Q: The target is a GIY-YIG domain-containing protein from Bacteroidota.

Target sequence: MRKTQELLAELEKYENKGRFQFRINDVLSLVCNIPIRKDYSGLYAFYSENKELVYVGISGREGSEGNIIHRKDGLRGRFLTGKQFGQRRSISLPIQMKLDGISTLEIHWFVTCGDNAKDIPRPIEKAIIEMFKLENNGKRPKWNKRD

Starting minibinder: QKKKKMTEEDKQDKQDRQQFFKRLMELLKKDPSAFDGVDPSTILEVLKDIYENMGGYLPEEEKKKLEELIKKFQ

A model of the two together, with the target as the first chain:
């Protein structure tokens, strides 16, 4: 039994969650079904068509009092406008997919803080990445930054 | 005292970005058709961003090749 998959499965406890696919010729903003809510923070996970976890990212940070500080345009805004590999995700994803031979991403997202959910996303992201490293000879998911 | 040393994460982030750009440029020079499923304007935007933000740090030979690629995709 893989412990990373158990951690990922626990994310299904969040009531506000979803998934969508992104193909190289899609417009990211049109296929993205993350709600437009400035008060949503959480986590997104990318999978290749082979079900391999290739990336985990978050929106929202912990404030000095343990409170959530949402990104300007929430989880959706961070996902759409965030940078990956030095470029906006809408630009870098199709290129990186081609470079790595990936035709379709399945993107799962979870509001971990918003409405009734109160979990800061960074500890969750760290737990997933650390378990992934334990199961993969110290390697992070393919698209996550080292360290 | 005021000089900030790069953390290990910052060094790795820079290396990852450089490898992304290097891989893109190498593949485009070898086989531009490899990206037929990607909007050419997306490729052009990345190439222009590399040129504008990292061009001064590239060896002159690589900078000239980048300029040639940018013209090719215009």
């Amino acid at each position: 039994m893989r412990k990373t998959q158990e951690l990922l499965a626990e994310l299904e406890k969040y009531e506000n969650k979803g998934r969508f696919q992104f193909r190289i010729n899609d417009v990211l903003s049109l296929v993205c079904n993350i709600p437009i809510r400035k008060d949503y923070s959480g986590l997104y996970a990318f999978y290749s068509e082979n079900k391999e976890l290739v990336y985990v990212g978050i929106s929202g940070r912990e404030g000095s009092e343990g409170n959530i500080i949402h990104r300007k345009d929430g989880l959706r805004g961070r996902f759409l406008t965030g940078k990956q590999f030095g470029q906006r995700r809408s630009i870098s994803l199709p290129i990186q997919m081609k470079l790595d031979g990936i035709s379709t991403l399945e993107i799962h997202w979870f509001v971990t803080c918003g409405d009734n959910a109160k979990d800061i996303p960074r500890p969750i992201e760290k737990a997933i990445i650390e378990m992934f490293k334990l199961e993969n000879n110290g390697k992070r998911p393919k698209w996550n930054k080292r360290d | 005292q005021k000089k900030k040393k790069m953390t290990e994460e910052d060094k790795q982030d820079k290396q990852d970005r450089q490898q992304f750009f290097k891989r893109l440029m190498e593949l485009l020079k070898k086989d531009p058709s490899a990206f037929d499923g990607v909007d050419p304007s997306t490729i052009l935007e990345v190439l222009k961003d590399i040129y504008e933000n990292m061009g001064g740090y590239l060896p002159e030979e690589e900078k000239k090749k980048l300029e040639e690629l940018i013209k090719k995709f215009q």

Every structure and effect here is a model's prediction, untested by experiment.

Determine whether binding rises after the binder mutations R17→S and Q19→E, both in helix 1.

A: Yes, it is predicted to rise. The starting design has no reliable placement on the target. Now S17 hydrogen-bonds to target Q87 and the backbone of G86, while E19 grazes target K145. A small serine may fit against this loop better than arginine, though either mutation could be responsible. This design becomes the reference.

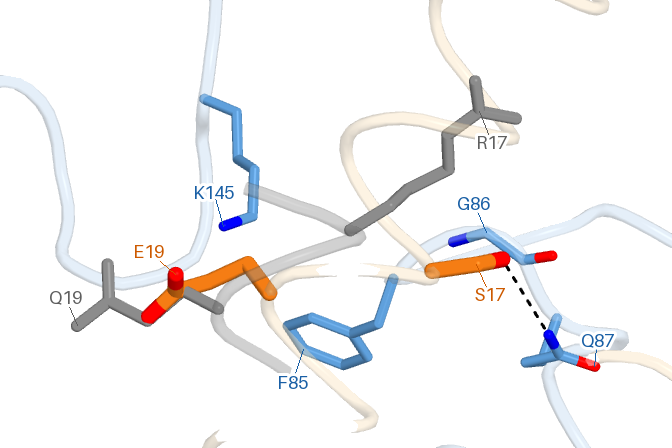
R17→S and Q19→E near target F85, G86, Q87 and K145, with old side chains gray, new ones orange and target residues blue. In every panel, a dashed line is a polar contact in that particular model; only those that persist from model to model count as bonds in the text.

Q: Estimate whether F20→H with L24→Y improves, impairs, or maintains binding.

A: It likely impairs binding severely. In the reference, F20 rests against target F85, Q87, S92, I95, Q96 and L99, and L24 brushes I95 and L99. The variant cannot be placed reliably. Histidine may suit that patch poorly, or tyrosine may crowd its edge. The reference stays.

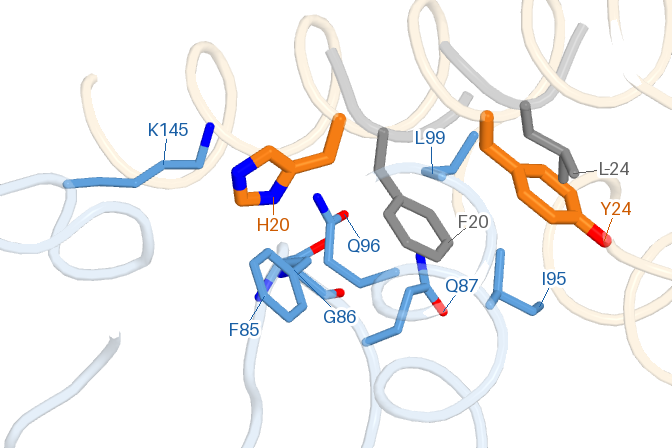
F20→H and L24→Y, laid onto the reference pose, near target F85, Q87, I95 and L99.

Q: Will R23→L and I43→K let the binder engage the target more strongly?

A: No, less strongly, the model predicts, and the binding mode becomes uncertain. R23 lies against target L99, hydrogen-bonds to its backbone and forms a salt bridge with D100. Leucine cannot make those polar links, and K43, in helix 2, brings a charge where isoleucine skims the hydrophobic target I95. Either could hurt, and neither is kept.

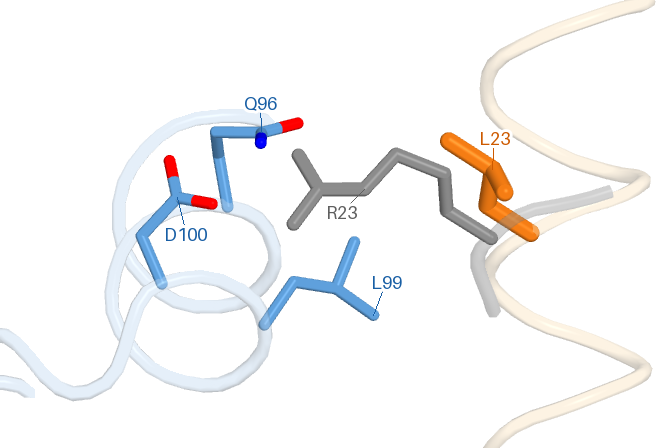
R23→L near target Q96, L99 and D100.

Q: Determine whether binding rises after F20→E and L24→Q.

A: No, predicted binding falls sharply, with no dependable pose. Both residues face target I95 and L99, so trading them for a charged and a polar side chain plausibly strips too much hydrophobic cover from this helix. The reference is unchanged.

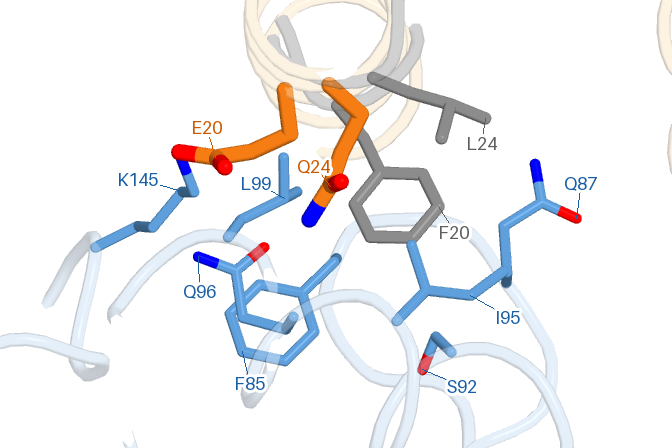
F20→E and L24→Q, laid onto the reference pose, near target F85, I95, Q96 and L99.

Q: Estimate the effect of F20→E paired with D49→N.

A: It likely impairs binding, and the placement is again uncertain. L24 is intact this time, but glutamate still puts a charge into the largely nonpolar patch F20 covers. D49, in helix 2, hydrogen-bonds to target Q87. Asparagine could in principle do likewise, which makes E20 the likelier culprit. Both are dropped.

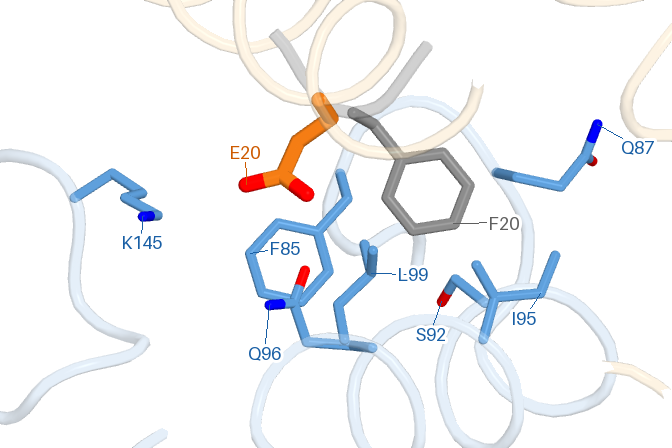
F20→E near target F85, S92, I95, Q96 and L99.

Q: Will S17→R and F20→K make the binder engage more strongly?

A: No, far less strongly in the prediction, which finds no convincing pose. Restoring arginine removes the serine that bonds to target G86 and Q87. Lysine replaces the ring at position 20 with a positive charge, which may be as hard to bury as a negative one. The reference stands.

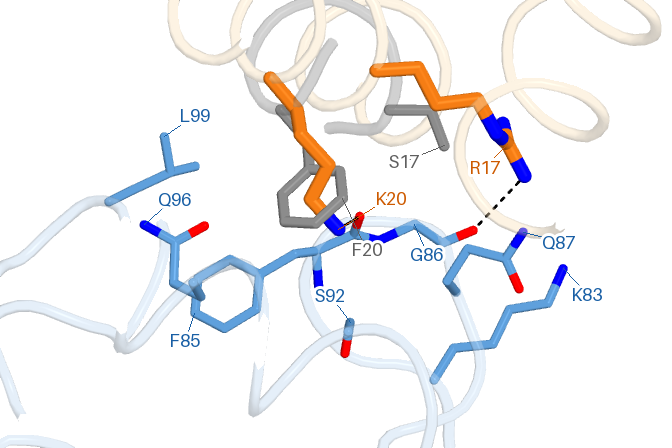
S17→R and F20→K near target F85, G86, Q87, Q96 and L99.

Q: Determine whether binding rises after S17→W and D49→Q.

A: No, it is expected to fall steeply, and the pose is unresolved. S17 and D49 both hydrogen-bond to target Q87, so the pair disturbs that anchor from each helix. Tryptophan, like arginine, may be too large beside the target loop. Neither is carried forward.

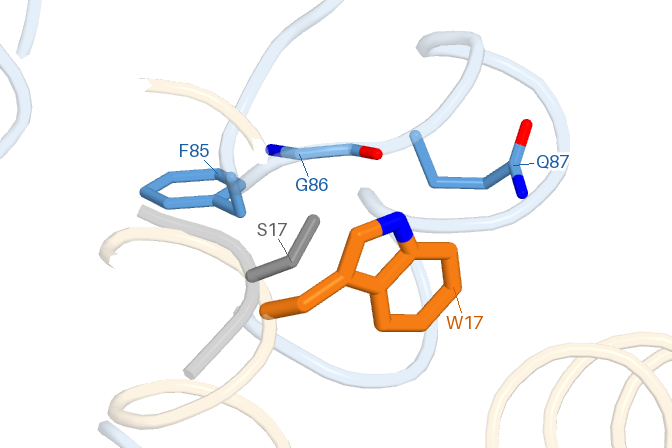
S17→W near target F85, G86 and Q87.

Q: Estimate whether F20→A with F35→V improves, impairs, or maintains binding.

A: It likely impairs binding greatly, leaving no trustworthy pose. F35, in the loop between the binder's helices, leans on target I95 and K98. Shrinking it along with F20 probably leaves gaps around I95, which both rings touch. The reference remains.

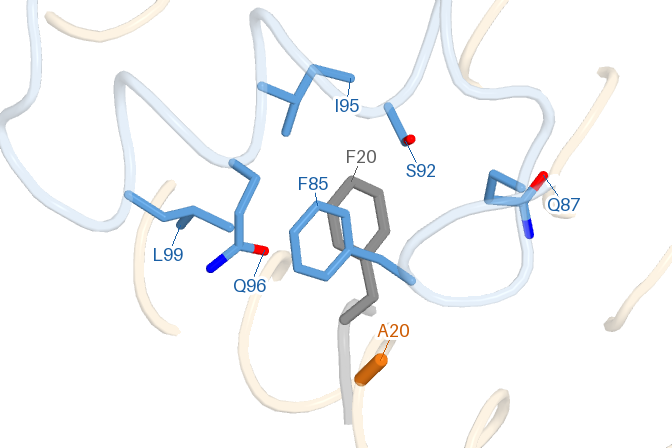
F20→A, laid onto the reference pose, near target F85, S92, I95, Q96 and L99.

Q: Will V38→S, V46→Y and I50→L strengthen engagement?

A: No, the model expects weaker engagement and cannot settle on a pose. Loop residue V38 contacts target I24 and K98. In helix 2, V46 sits against target I91 and I95, and I50 just reaches Q87. Serine gives up nonpolar surface and tyrosine may overfill its space, but the effects cannot be separated. All are discarded.

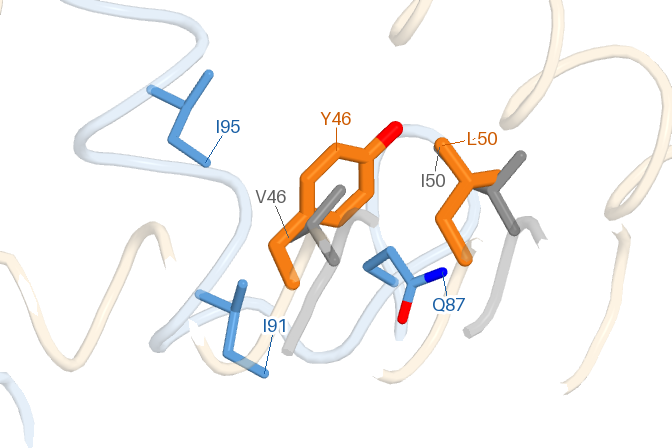
V46→Y and I50→L near target Q87, I91 and I95.

Q: Determine whether binding rises after R23→Y and D49→G.

A: No, computed binding falls, and the placement is unreliable. A rigid ring may not follow arginine's path along target L99 toward D100. Glycine has no side chain to bond with target Q87 and may also loosen helix 2. The reference holds.

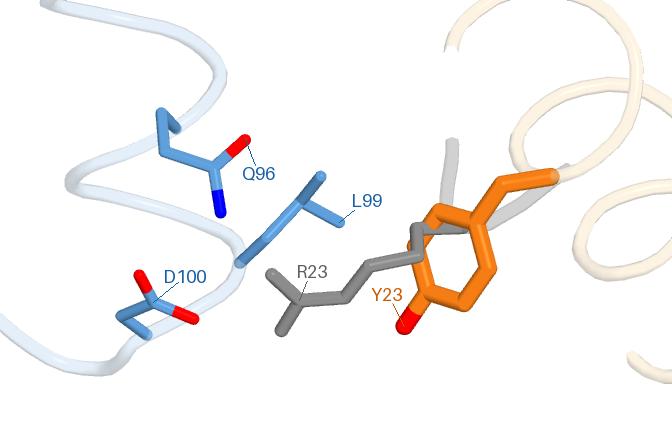
R23→Y near target Q96, L99 and D100.

Q: Estimate the effect of F20→G with E45→L.

A: It likely impairs binding heavily, with no credible pose. Glycine vacates the patch F20 fills. E45, in helix 2, lies on target I91 and forms a salt bridge with R88, which leucine cannot do. Both losses could matter, and neither mutation is kept.

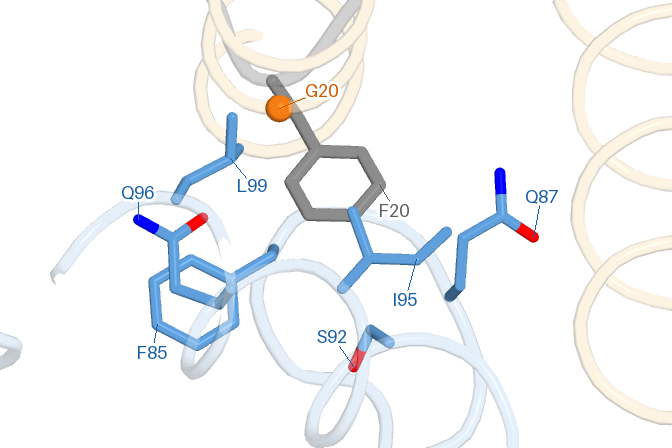
F20→G near target F85, S92, I95, Q96 and L99.

Q: Will Q12→N and R23→Q let the binder engage more strongly?

A: Yes, more strongly, by prediction. N12, in helix 1, touches target R146 just as Q12 does. Q23 stays against target L99 but gives up the backbone hydrogen bond and the D100 salt bridge, so those appear dispensable. Elsewhere, the binder's G37 backbone now bonds to target N25, and binder T42 meets target I95. The gain may reflect this reseating, as the local contacts do not explain it. This is the new reference.

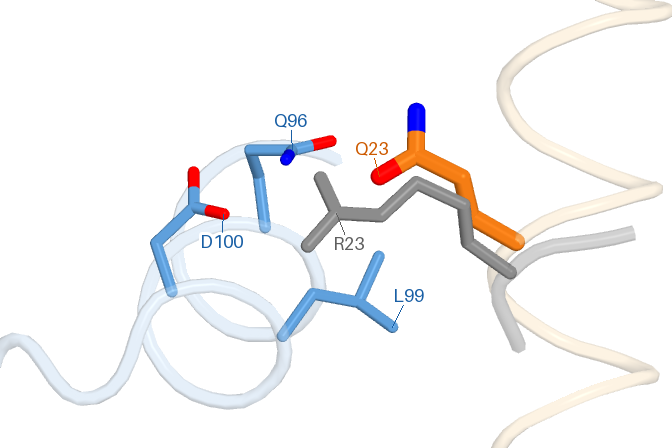
R23→Q near target Q96, L99 and D100.

Q: Determine whether binding rises after F20→Q, L27→M and I50→M.

A: Yes, predicted binding rises. Q20 gives up the ring's contacts with target F85, Q87 and L99, but stays against S92 and I95 and hydrogen-bonds to Q96 and the S92 backbone. Being neutral and fairly long, glutamine may satisfy the polar groups here without burying a charge. M27, in helix 1, keeps leucine's contact with target L99, and position 50 has no consistent partner before or after.

Binder D13, E19 and Q23 gain, respectively, contact with target G86, a salt bridge with K145 and a hydrogen bond to Q96. Binder S17 and D49 lose their bonds to target Q87, and binder V46 leaves target I91. The trio shares the credit and enters the reference.

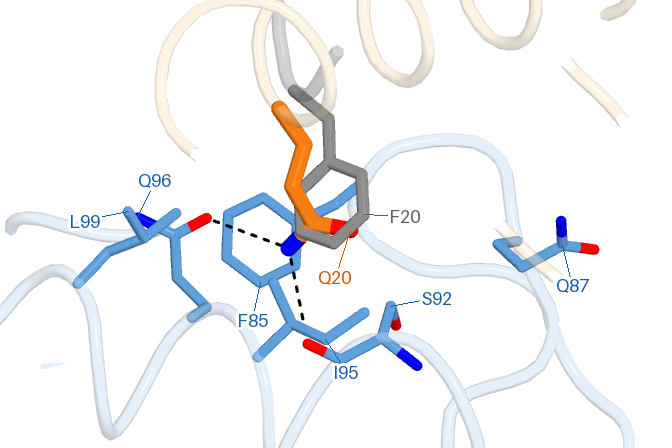
F20→Q near target F85, Q87, S92, I95, Q96 and L99.

Q: Estimate whether I43→M with V46→S improves, impairs, or maintains binding.

A: It likely improves binding. M43 keeps isoleucine's contact with target I95. Position 46 trades valine's contact with I95 for one with I91, and serine hydrogen-bonds to target Q87 through both backbone and side chain. A small polar residue seems to fit here.

Binder D49 regains its bond to target Q87, the binder's D39 backbone bonds to target N25, and binder T42 shifts from target I95 to P94. Binder S17 no longer rests on target G86. Both mutations join the reference.

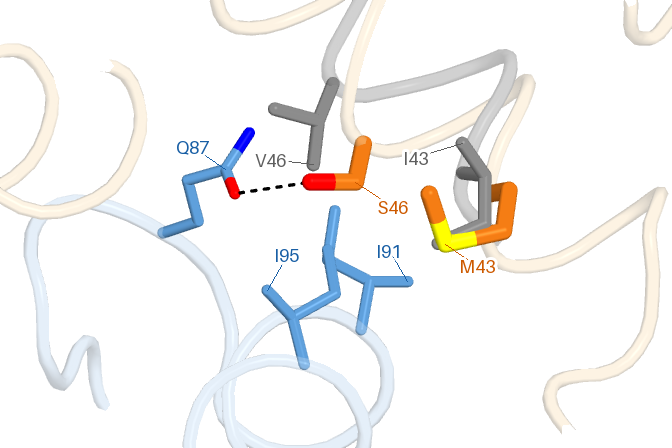
V46→S and I43→M near target Q87, I91 and I95.

Q: Will L24→M and V38→I make the binder engage more strongly?

A: Yes, more strongly, according to the model. M24 reaches target L99 as well as the I95 that leucine touches. I38 keeps valine's contact with target K98 and exchanges I24 for P94 and I95. Both remain hydrophobic and may cover the target helix more snugly. That apparently outweighs the packing lost between binder F35, T42 and D49 and target I95, P94 and Q87, respectively. The pair is carried into the reference.

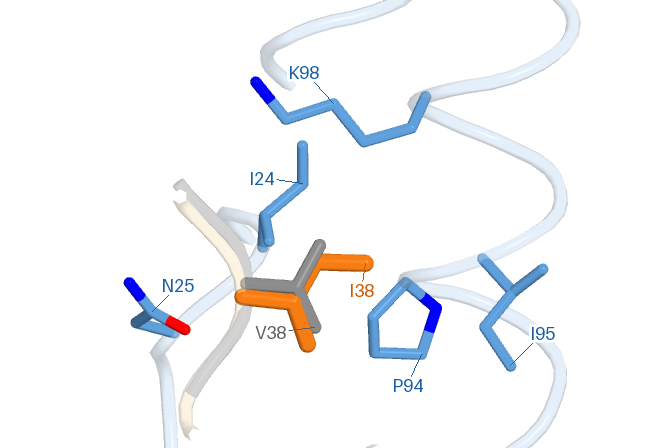
V38→I near target I24, N25, P94, I95 and K98.

Q: Determine whether binding rises after S33→N and K48→L.

A: No, predicted binding stays about flat. Neither position 33 in the loop nor 48 in helix 2 has a lasting target contact, before or after, which probably explains the result. The reference is retained.

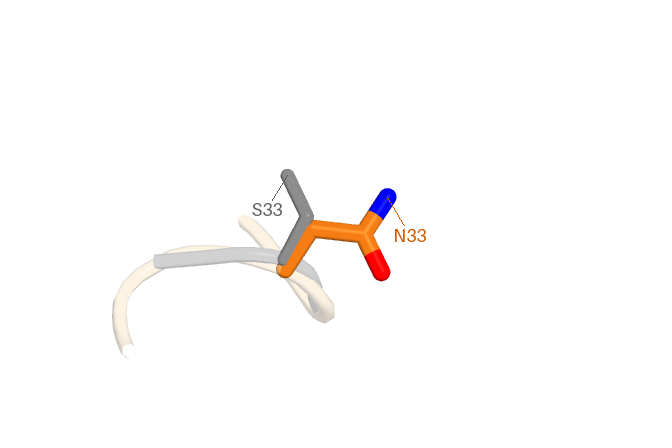
S33→N, with no target residue close enough to be drawn.

Q: Which design is best overall?

A: The one from the L24→M and V38→I step. It is predicted to bind far better than the start, with a confidently modelled interface.

Final sequence: QKKKKMTEEDKNDKQDSQEQFKQMMEMLKKDPSAFDGIDPSTMLESLKDMYENMGGYLPEEEKKKLEELIKKFQ

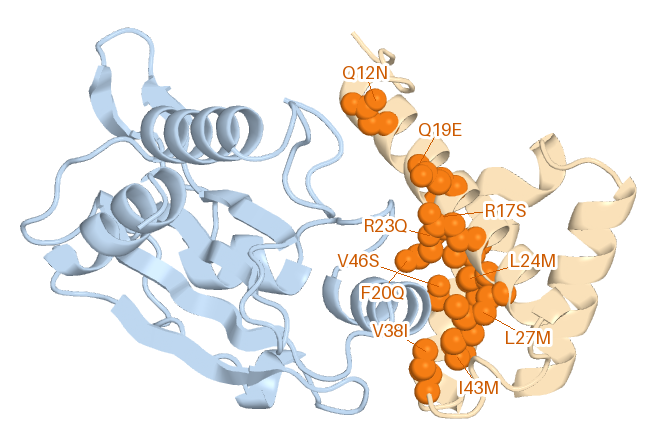
The whole final complex, with the target pale blue, the binder pale orange and side chains that differ from the start as orange spheres.

Q: What does this target want from a binder?

A: The predictions favor hydrophobic cover over the target helix bearing P94, I95, K98 and L99, supplied by binder M24, M27, F35, I38 and M43. Beside that patch they favor neutral hydrogen bonders: binder Q20 and Q23 for target Q96, with Q20 also reaching the S92 backbone. Target Q87 takes hydrogen bonds from a small S46 and from D49 on the binder, and target I91 is covered by binder T42, E45 and S46.

At the rim, the binder's acidic D16, E19 and E45 pair with target R146, K145 and R88, while the binder's loop backbone at G37 and D39 bonds to target N25.

The predictions disfavor designs with a charged residue, histidine, alanine or glycine at binder position 20, or bulk at 17 or 46. The same goes for leucine or tyrosine at 23, tyrosine or glutamine at 24, valine at 35, serine at 38 and lysine at 43. Every mutation comes with at least one other, so these single-position preferences remain inferences.